# Editing a minibinder against a Streptomyces canus protein

The target was a nuclear transport factor 2 family protein from Streptomyces canus.

Target sequence: MTAIQRTPTDTVRSLFAAIDDGNFVSEIDTLVAEDVYFHFGSTEPQSTKAALVGTMEALGGSIDGIRHDISALWEPEPGTVVVTCDVHYRRNDGRELTLPCCNVFRVRDGLVHDYRIYMDINPALAP

Starting binder sequence: SEEEEEEEEGLSEEEKEELRRRRRARRKGAIEFLESLLRSNQRQLEQYESLGEYHGSEVTKAMIAYYRELVAVLEKLLEKAERQQ

Co-folded model of the target and the binder:
Amino acid sequence: MTAIQRTPTDTVRSLFAAIDDGNFVSEIDTLVAEDVYFHFGSTEPQSTKAALVGTMEALGGSIDGIRHDISALWEPEPGTVVVTCDVHYRRNDGRELTLPCCNVFRVRDGLVHDYRIYMDINPALAP
Amino acid sequence: SEEEEEEEEGLSEEEKEELRRRRRARRKGAIEFLESLLRSNQRQLEQYESLGEYHGSEVTKAMIAYYRELVAVLEKLLEKAERQQ
Repeated sequence: MTAIQRTPTDTVRSLFAAIDDGNFVSEIDTLVAEDVYFHFGSTEPQSTKAALVGTMEALGGSIDGIRHDISALWEPEPGTVVVTCDVHYRRNDGRELTLPCCNVFRVRDGLVHDYRIYMDINPALAP
Repeated sequence: SEEEEEEEEGLSEEEKEELRRRRRARRKGAIEFLESLLRSNQRQLEQYESLGEYHGSEVTKAMIAYYRELVAVLEKLLEKAERQQ
């Protein structure tokens, strides 16, 4: 049974685990608010869980595997979680790479309401 | 699509419309993301192409090639996302 009243840091760890295990779409209703604000690097910010799923699917079209290796995680203010990590990608063409990433989350009632991803995704997409 | 038809099997008309609304929102999000990422990389390419006219080093040439290839990949991904039905 999954705990619904998770701490903010547990919510974030569960989100990364869901992404890494390939369960993001199936678990997203327990992790992310319907009206989530999200911002991926230098792209325009978007809202809604559906738009987030669409974004992740667009990226996943080139990626066979992903794993977040957290180097630091802390809660500087209640409900705000900051993560630094190395993201390991396995591409559909067999190449592997590791990219640094910083994420800032706002979590309320065990759900992510604000999801900011600071990384250069281009090397994972380059030919 | 065949997958969409299977997903809708046995659902009420209200449930089908909600599912279709979610699919449209997902596609819209994907397109907006890819367009924004494409614009960002096009700006980088333009900057390196401008630098190359002034300073044509091997590093500058490599960056131009890199961004040209990336723009081409993103254009293909965007075309795929826009090609619904």

Nothing here was measured in an experiment; all structures and binding effects are computational predictions.

1. L37K and R39A, made on the starting template, were predicted to diminish binding greatly. In the binder's second helix, L37 had rested against target T43 and I121, while R39 only grazed target E44. The design could not be placed reliably and was dropped. Burying lysine's charge where leucine had been was a plausible cause, though R39A may have contributed.

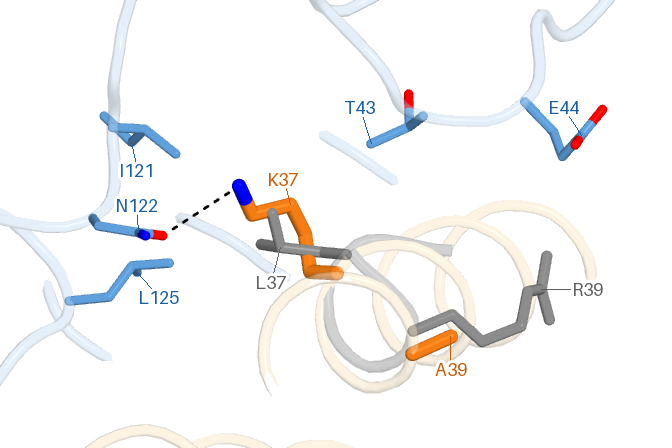
L37K and R39A near target T43, E44 and I121, with old side chains gray, new ones orange and target residues blue. Only one of the repeated predictions is pictured each time, with dashes for its possible hydrogen bonds; only those that persist from model to model count as bonds in the text.

2. E32A with L70M ranked better and became the template. In the third helix, L70 had contacted target N122 and L125; the flexible methionine lay against N122 and A126, perhaps following that surface more closely. Binder position 32 skimmed target Q46 both before and after, but alanine may have steadied the helix, so neither edit could take sole credit.

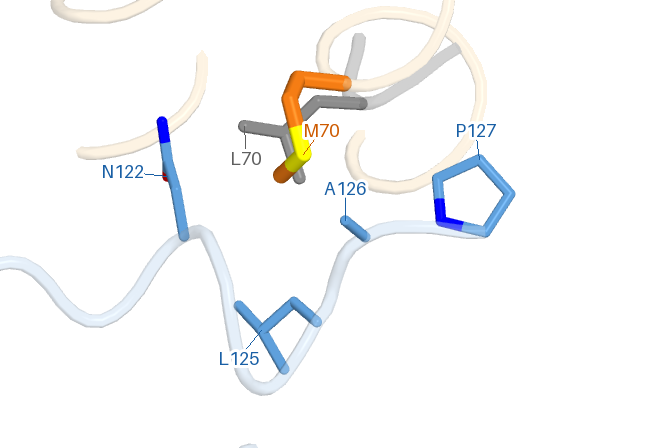
L70M beside target N122, L125, A126 and P127.

3. A25F and G29A were computed to be strongly unfavorable. Binder F25 met target A50, A29 met target A51, and F33 gained target A58, but G29's backbone hydrogen bond to target Q46 disappeared. Glycine probably allowed a close approach that even a methyl group disturbed, at a cost the added packing did not repay.

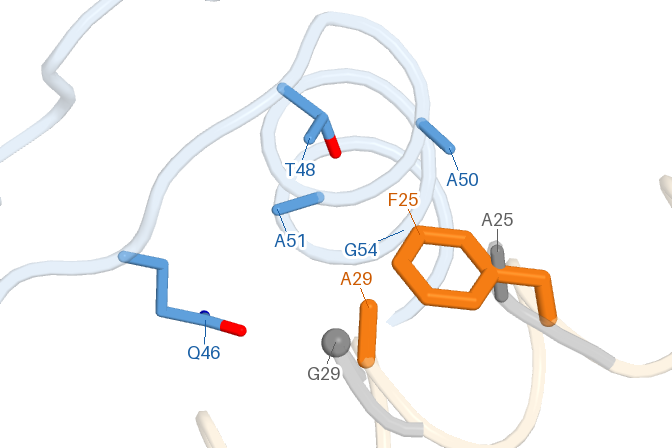
G29A and A25F near target Q46, A50 and A51.

4. The design carrying N41F and M70S ranked far worse than the template. Binder N41 had hydrogen-bonded to target N122, which M70 also touched. The binder now adopted another pose, with F41 against target Y118 and M119, and S70 against Y118. Losing both the amide and the long nonpolar side chain may have released the hold around N122.

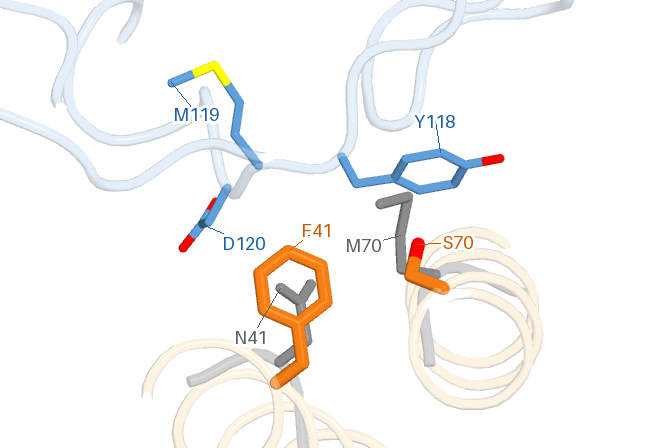
N41F and M70S near target Y118, M119 and D120, with the old binder laid onto the new pose.

5. R26M plus F33I was expected to give a much weaker binder. R26 had leaned on target A50 and V53, while F33 had nestled among target F40, T43, T55 and L59. No dependable pose emerged. A branched isoleucine probably could not fill the space occupied by the flat ring, although the arginine's loss was not tested separately.

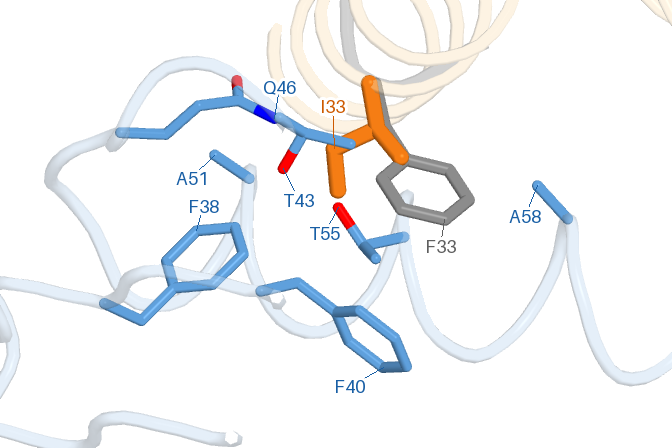
F33I among target F40, T43 and T55, with the variant laid onto the earlier pose.

6. A32G and R39H were predicted to be harmful. Binder G32 kept alanine's faint contact with target Q46, while H39 lost arginine's marginal one with target E44. These small differences explained little. Glycine may have loosened the helix, or removing a positive charge may have reduced attraction to the glutamate.

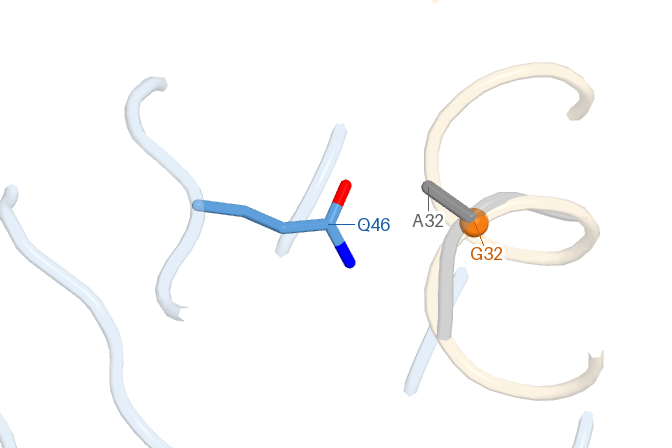
A32G next to target Q46.

7. A30S and S40N were predicted to be harmless, ranking about level with the template, which was retained. Binder S30 preserved alanine's contact with target G54 and added a hydrogen bond to its backbone. N40 kept serine's hydrogen bond to target S42 and also bonded to that residue's backbone. The new bonds may only have offset the cost of taking polar groups out of water.

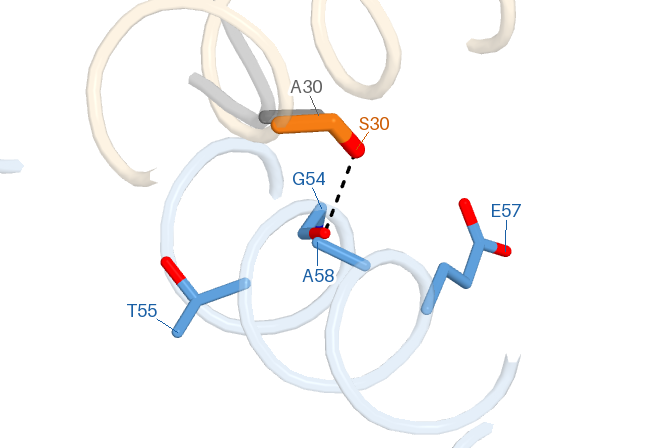
A30S beside target G54, T55, E57 and A58.

8. A30N with Y66N was predicted to diminish binding sharply. Binder A30 had sat against target G54, whereas Y66 had only brushed target N122, P123 and A126. The design had no trustworthy placement. Crowding by asparagine at the closely fitted position 30 seemed the likelier problem.

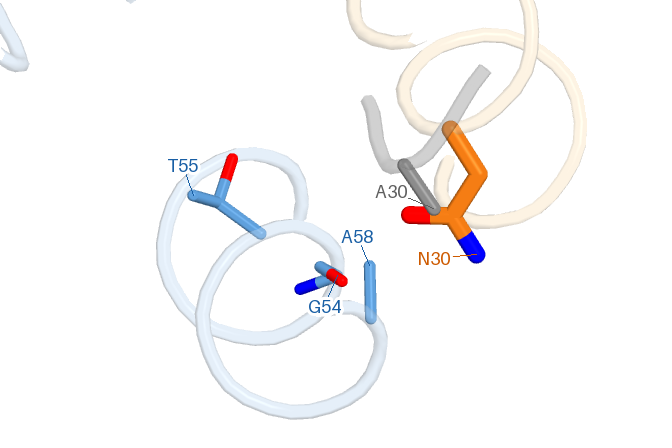
A30N near target G54, T55 and A58, with the variant laid onto the earlier pose.

9. Together, G29D and F33Q were computed to be highly unfavorable. The edits put a charge where binder G29 had approached target Q46, and a polar amide where F33 had contacted target F40 and L59. Either mismatch could have explained why no convincing complex was found.

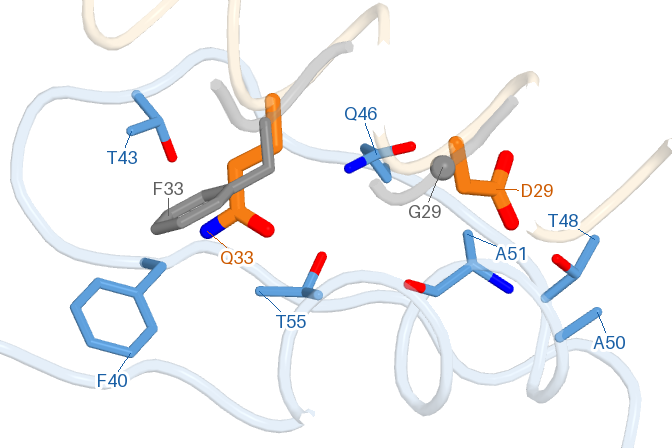
F33Q and G29D near target F40, T43 and Q46, with the variant laid onto the earlier pose.

10. R39E and Y67H ranked worse. The binder lost the glancing contacts of R39 with target E44 and of Y67 with target N122. Repulsion between glutamates was possible, but the earlier alanine and histidine designs had also suffered. That hinted at a benefit from arginine's positive charge, although each replacement came with another edit.

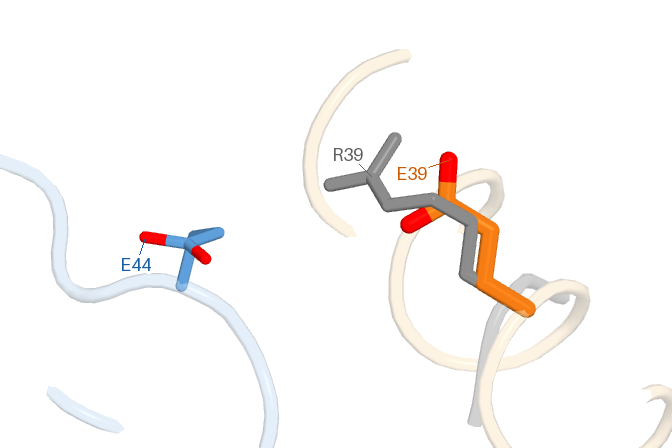
R39E near target E44.

11. K61A and L77M, both in the third helix, were predicted to boost binding and were carried into the template. Binder L77 had scarcely reached target S62, whereas M77 settled against target L125. Position 61 made no lasting contact in either form. The new hydrophobic contact was the more visible explanation, though an effect of alanine on the helix could not be excluded.

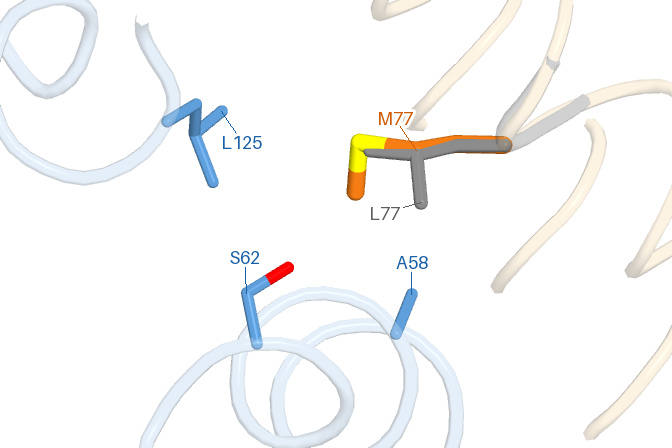
L77M near target A58, S62 and L125.

12. Y66H with E69D ranked about the same, leaving the template in place. Binder H66 turned tyrosine's light touch on target N122 into packing and a hydrogen bond, and the shorter D69 still reached target P127. As in design 7, an extra hydrogen bond brought no clear predicted gain.

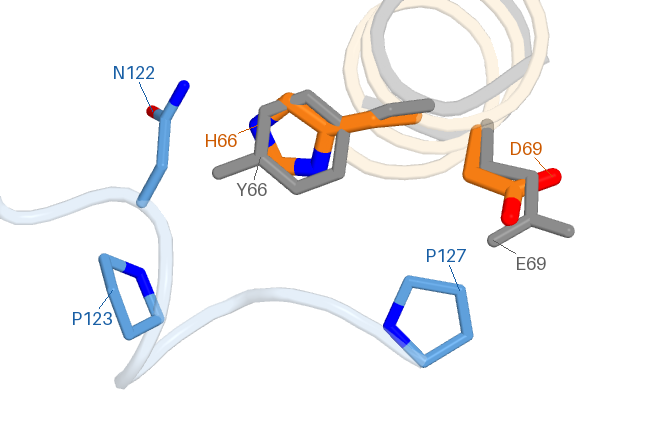
Y66H and E69D beside target N122, P123 and P127.

13. A30L and M70F were predicted to be very harmful. Binder A30 had fitted against target G54, and M70 against target N122 and A126; with bulkier residues at both sites, the binder's position became uncertain. Leucine may have pushed the helices apart, and a rigid ring may have adapted less readily than methionine.

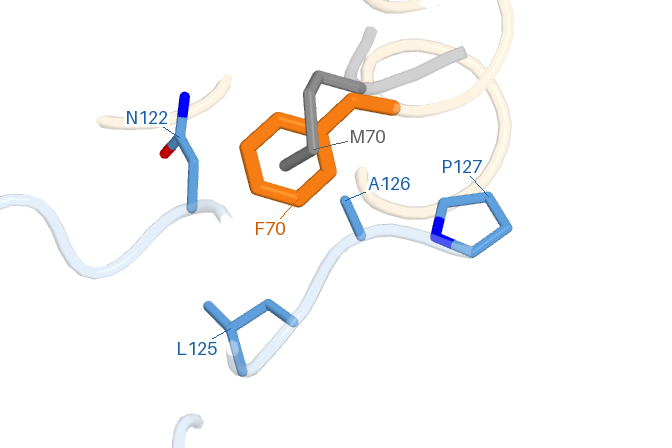
M70F near target N122, L125, A126 and P127.

14. E2D and I64V were computed to be neutral and were not kept. Neither binder position, in the first and third helices respectively, engaged the target consistently before or after. Conservative shortening away from the contact surface apparently mattered little.

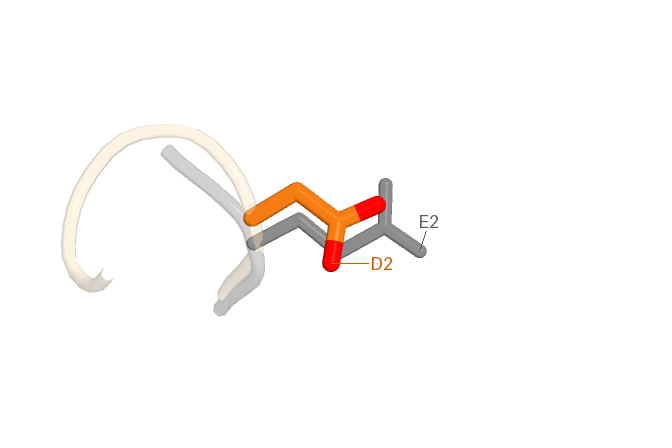
E2D, with no target residue close enough to be drawn.

15. The design with A30Q and E69Y was expected to be a far weaker binder. Q30 extended from target G54 to A58, Y69 added target A126 to the existing P127 contact, and binder F33 also reached A58. These gains did not explain the outcome. Glutamine may have strained the close fit at position 30, or tyrosine may have suited position 69 poorly.

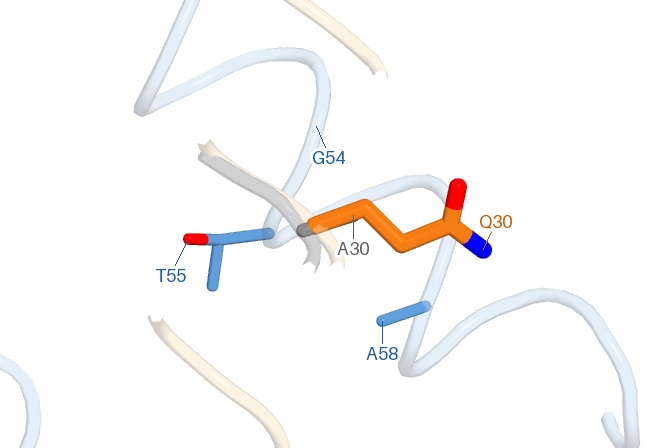
A30Q beside target G54, T55 and A58.

16. A30L, this time paired with L37V, ranked far worse. The template had A30 against target G54 and L37 against target T43 and I121, but the new design yielded no credible arrangement. Leucine again looked too large for position 30, while valine, shorter and less suited to helices, may have compounded the damage.

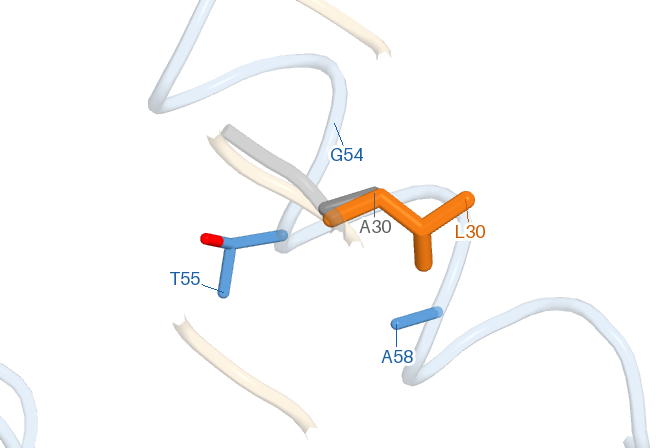
A30L near target G54, T55 and A58.

17. G29Q and E69Y were predicted to diminish binding severely. Binder Q29 lay on target A50 and A51, glycine's backbone bond to target Q46 vanished, and R26 lost its contact with A50. Y69 covered target A126 and P127, while M70 lost A126. New contacts from binder A30 to target A58 and from binder R43 to the target S42 backbone did not compensate. Both larger residues appeared to displace useful neighbors.

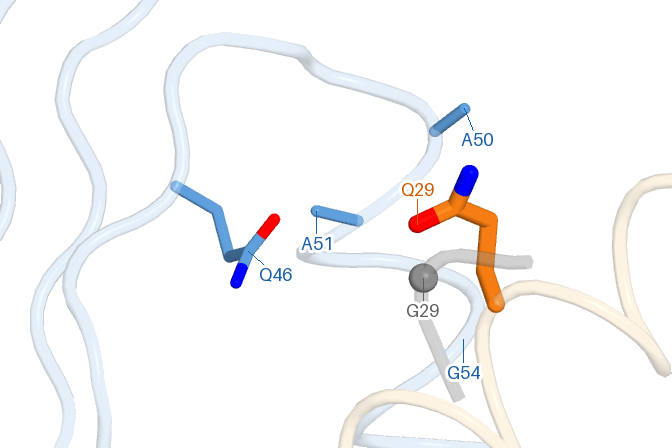
G29Q among target Q46, A50, A51 and G54.

18. R27I and L74V were computed to be favorable, and the design became the template. Binder position 27 had no persistent target contact either way, and V74 gave up leucine's slight contact with target L125. Nearby, binder V73 gained L125, while L37 lost target I121. The contacts offered no clear explanation, though a subtle resettling of the helices was possible.

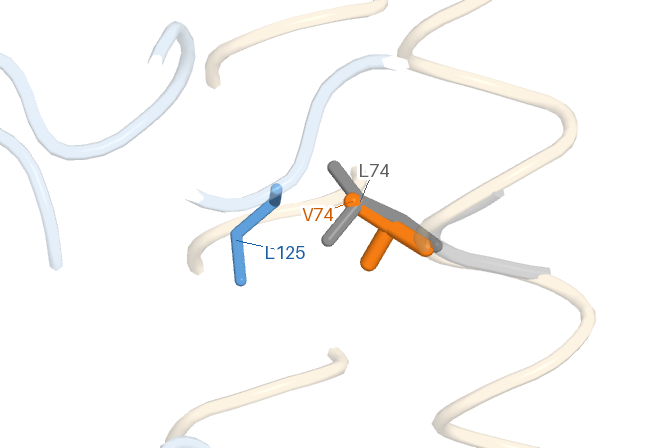
L74V near target L125.

19. L37F with E69D ranked worse than the template. The pose changed: binder position 37 left target T43 for C102 and Y118, and position 69 left target P127 to form salt bridges with target R106 and R116. Because E69D had been tolerated in design 12, the bulky phenylalanine was the likelier cause.

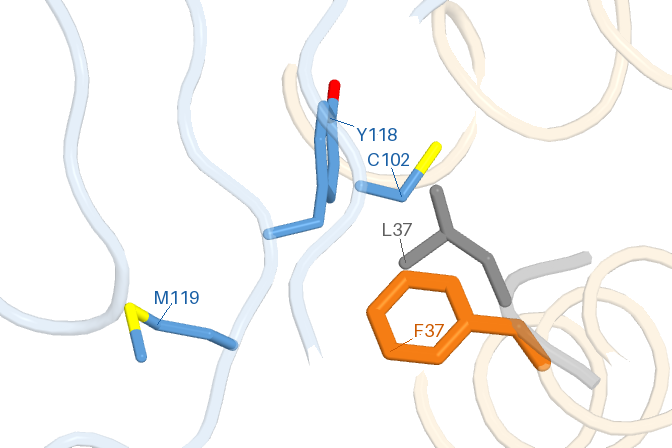
L37F near target C102, Y118 and M119, with the old binder laid onto the new pose.

Design 18 was the best overall. It carried R27I, E32A, K61A, L70M, L74V and L77M, ranked far better than the start, and had a confidently predicted interface.

Final binder sequence: SEEEEEEEEGLSEEEKEELRRRRRARIKGAIAFLESLLRSNQRQLEQYESLGEYHGSEVTAAMIAYYREMVAVVEKMLEKAERQQ

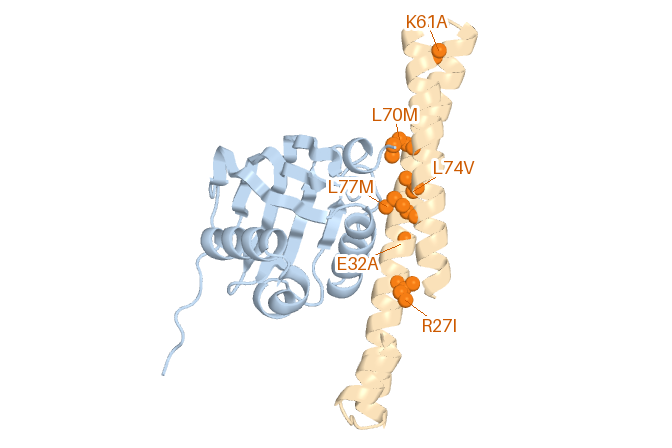
The final complex, with the target pale blue, the binder pale orange and side chains that differ from the start as orange spheres.

The predictions favored a closely fitted second helix. That meant glycine at binder position 29 for the backbone bond to target Q46, alanine or serine at 30 against target G54, aromatic F33 among target F40, T43, T55 and L59, and leucine at 37 against target T43. Binder R26 and L34 added packing, S36 and N41 supplied hydrogen bonds to target E44 and N122, and arginine appeared preferable at 39.

On the third helix, the predictions favored flexible or modest nonpolar side chains, M70, V73 and M77, around target L125, with an acidic residue retained at 69 beside target P127. They disfavored designs that enlarged binder position 29, went beyond serine's size at 30, or replaced F33, L37 or N41, although paired edits left individual effects uncertain. Above all, they favored adding contacts only where the existing close fit was preserved.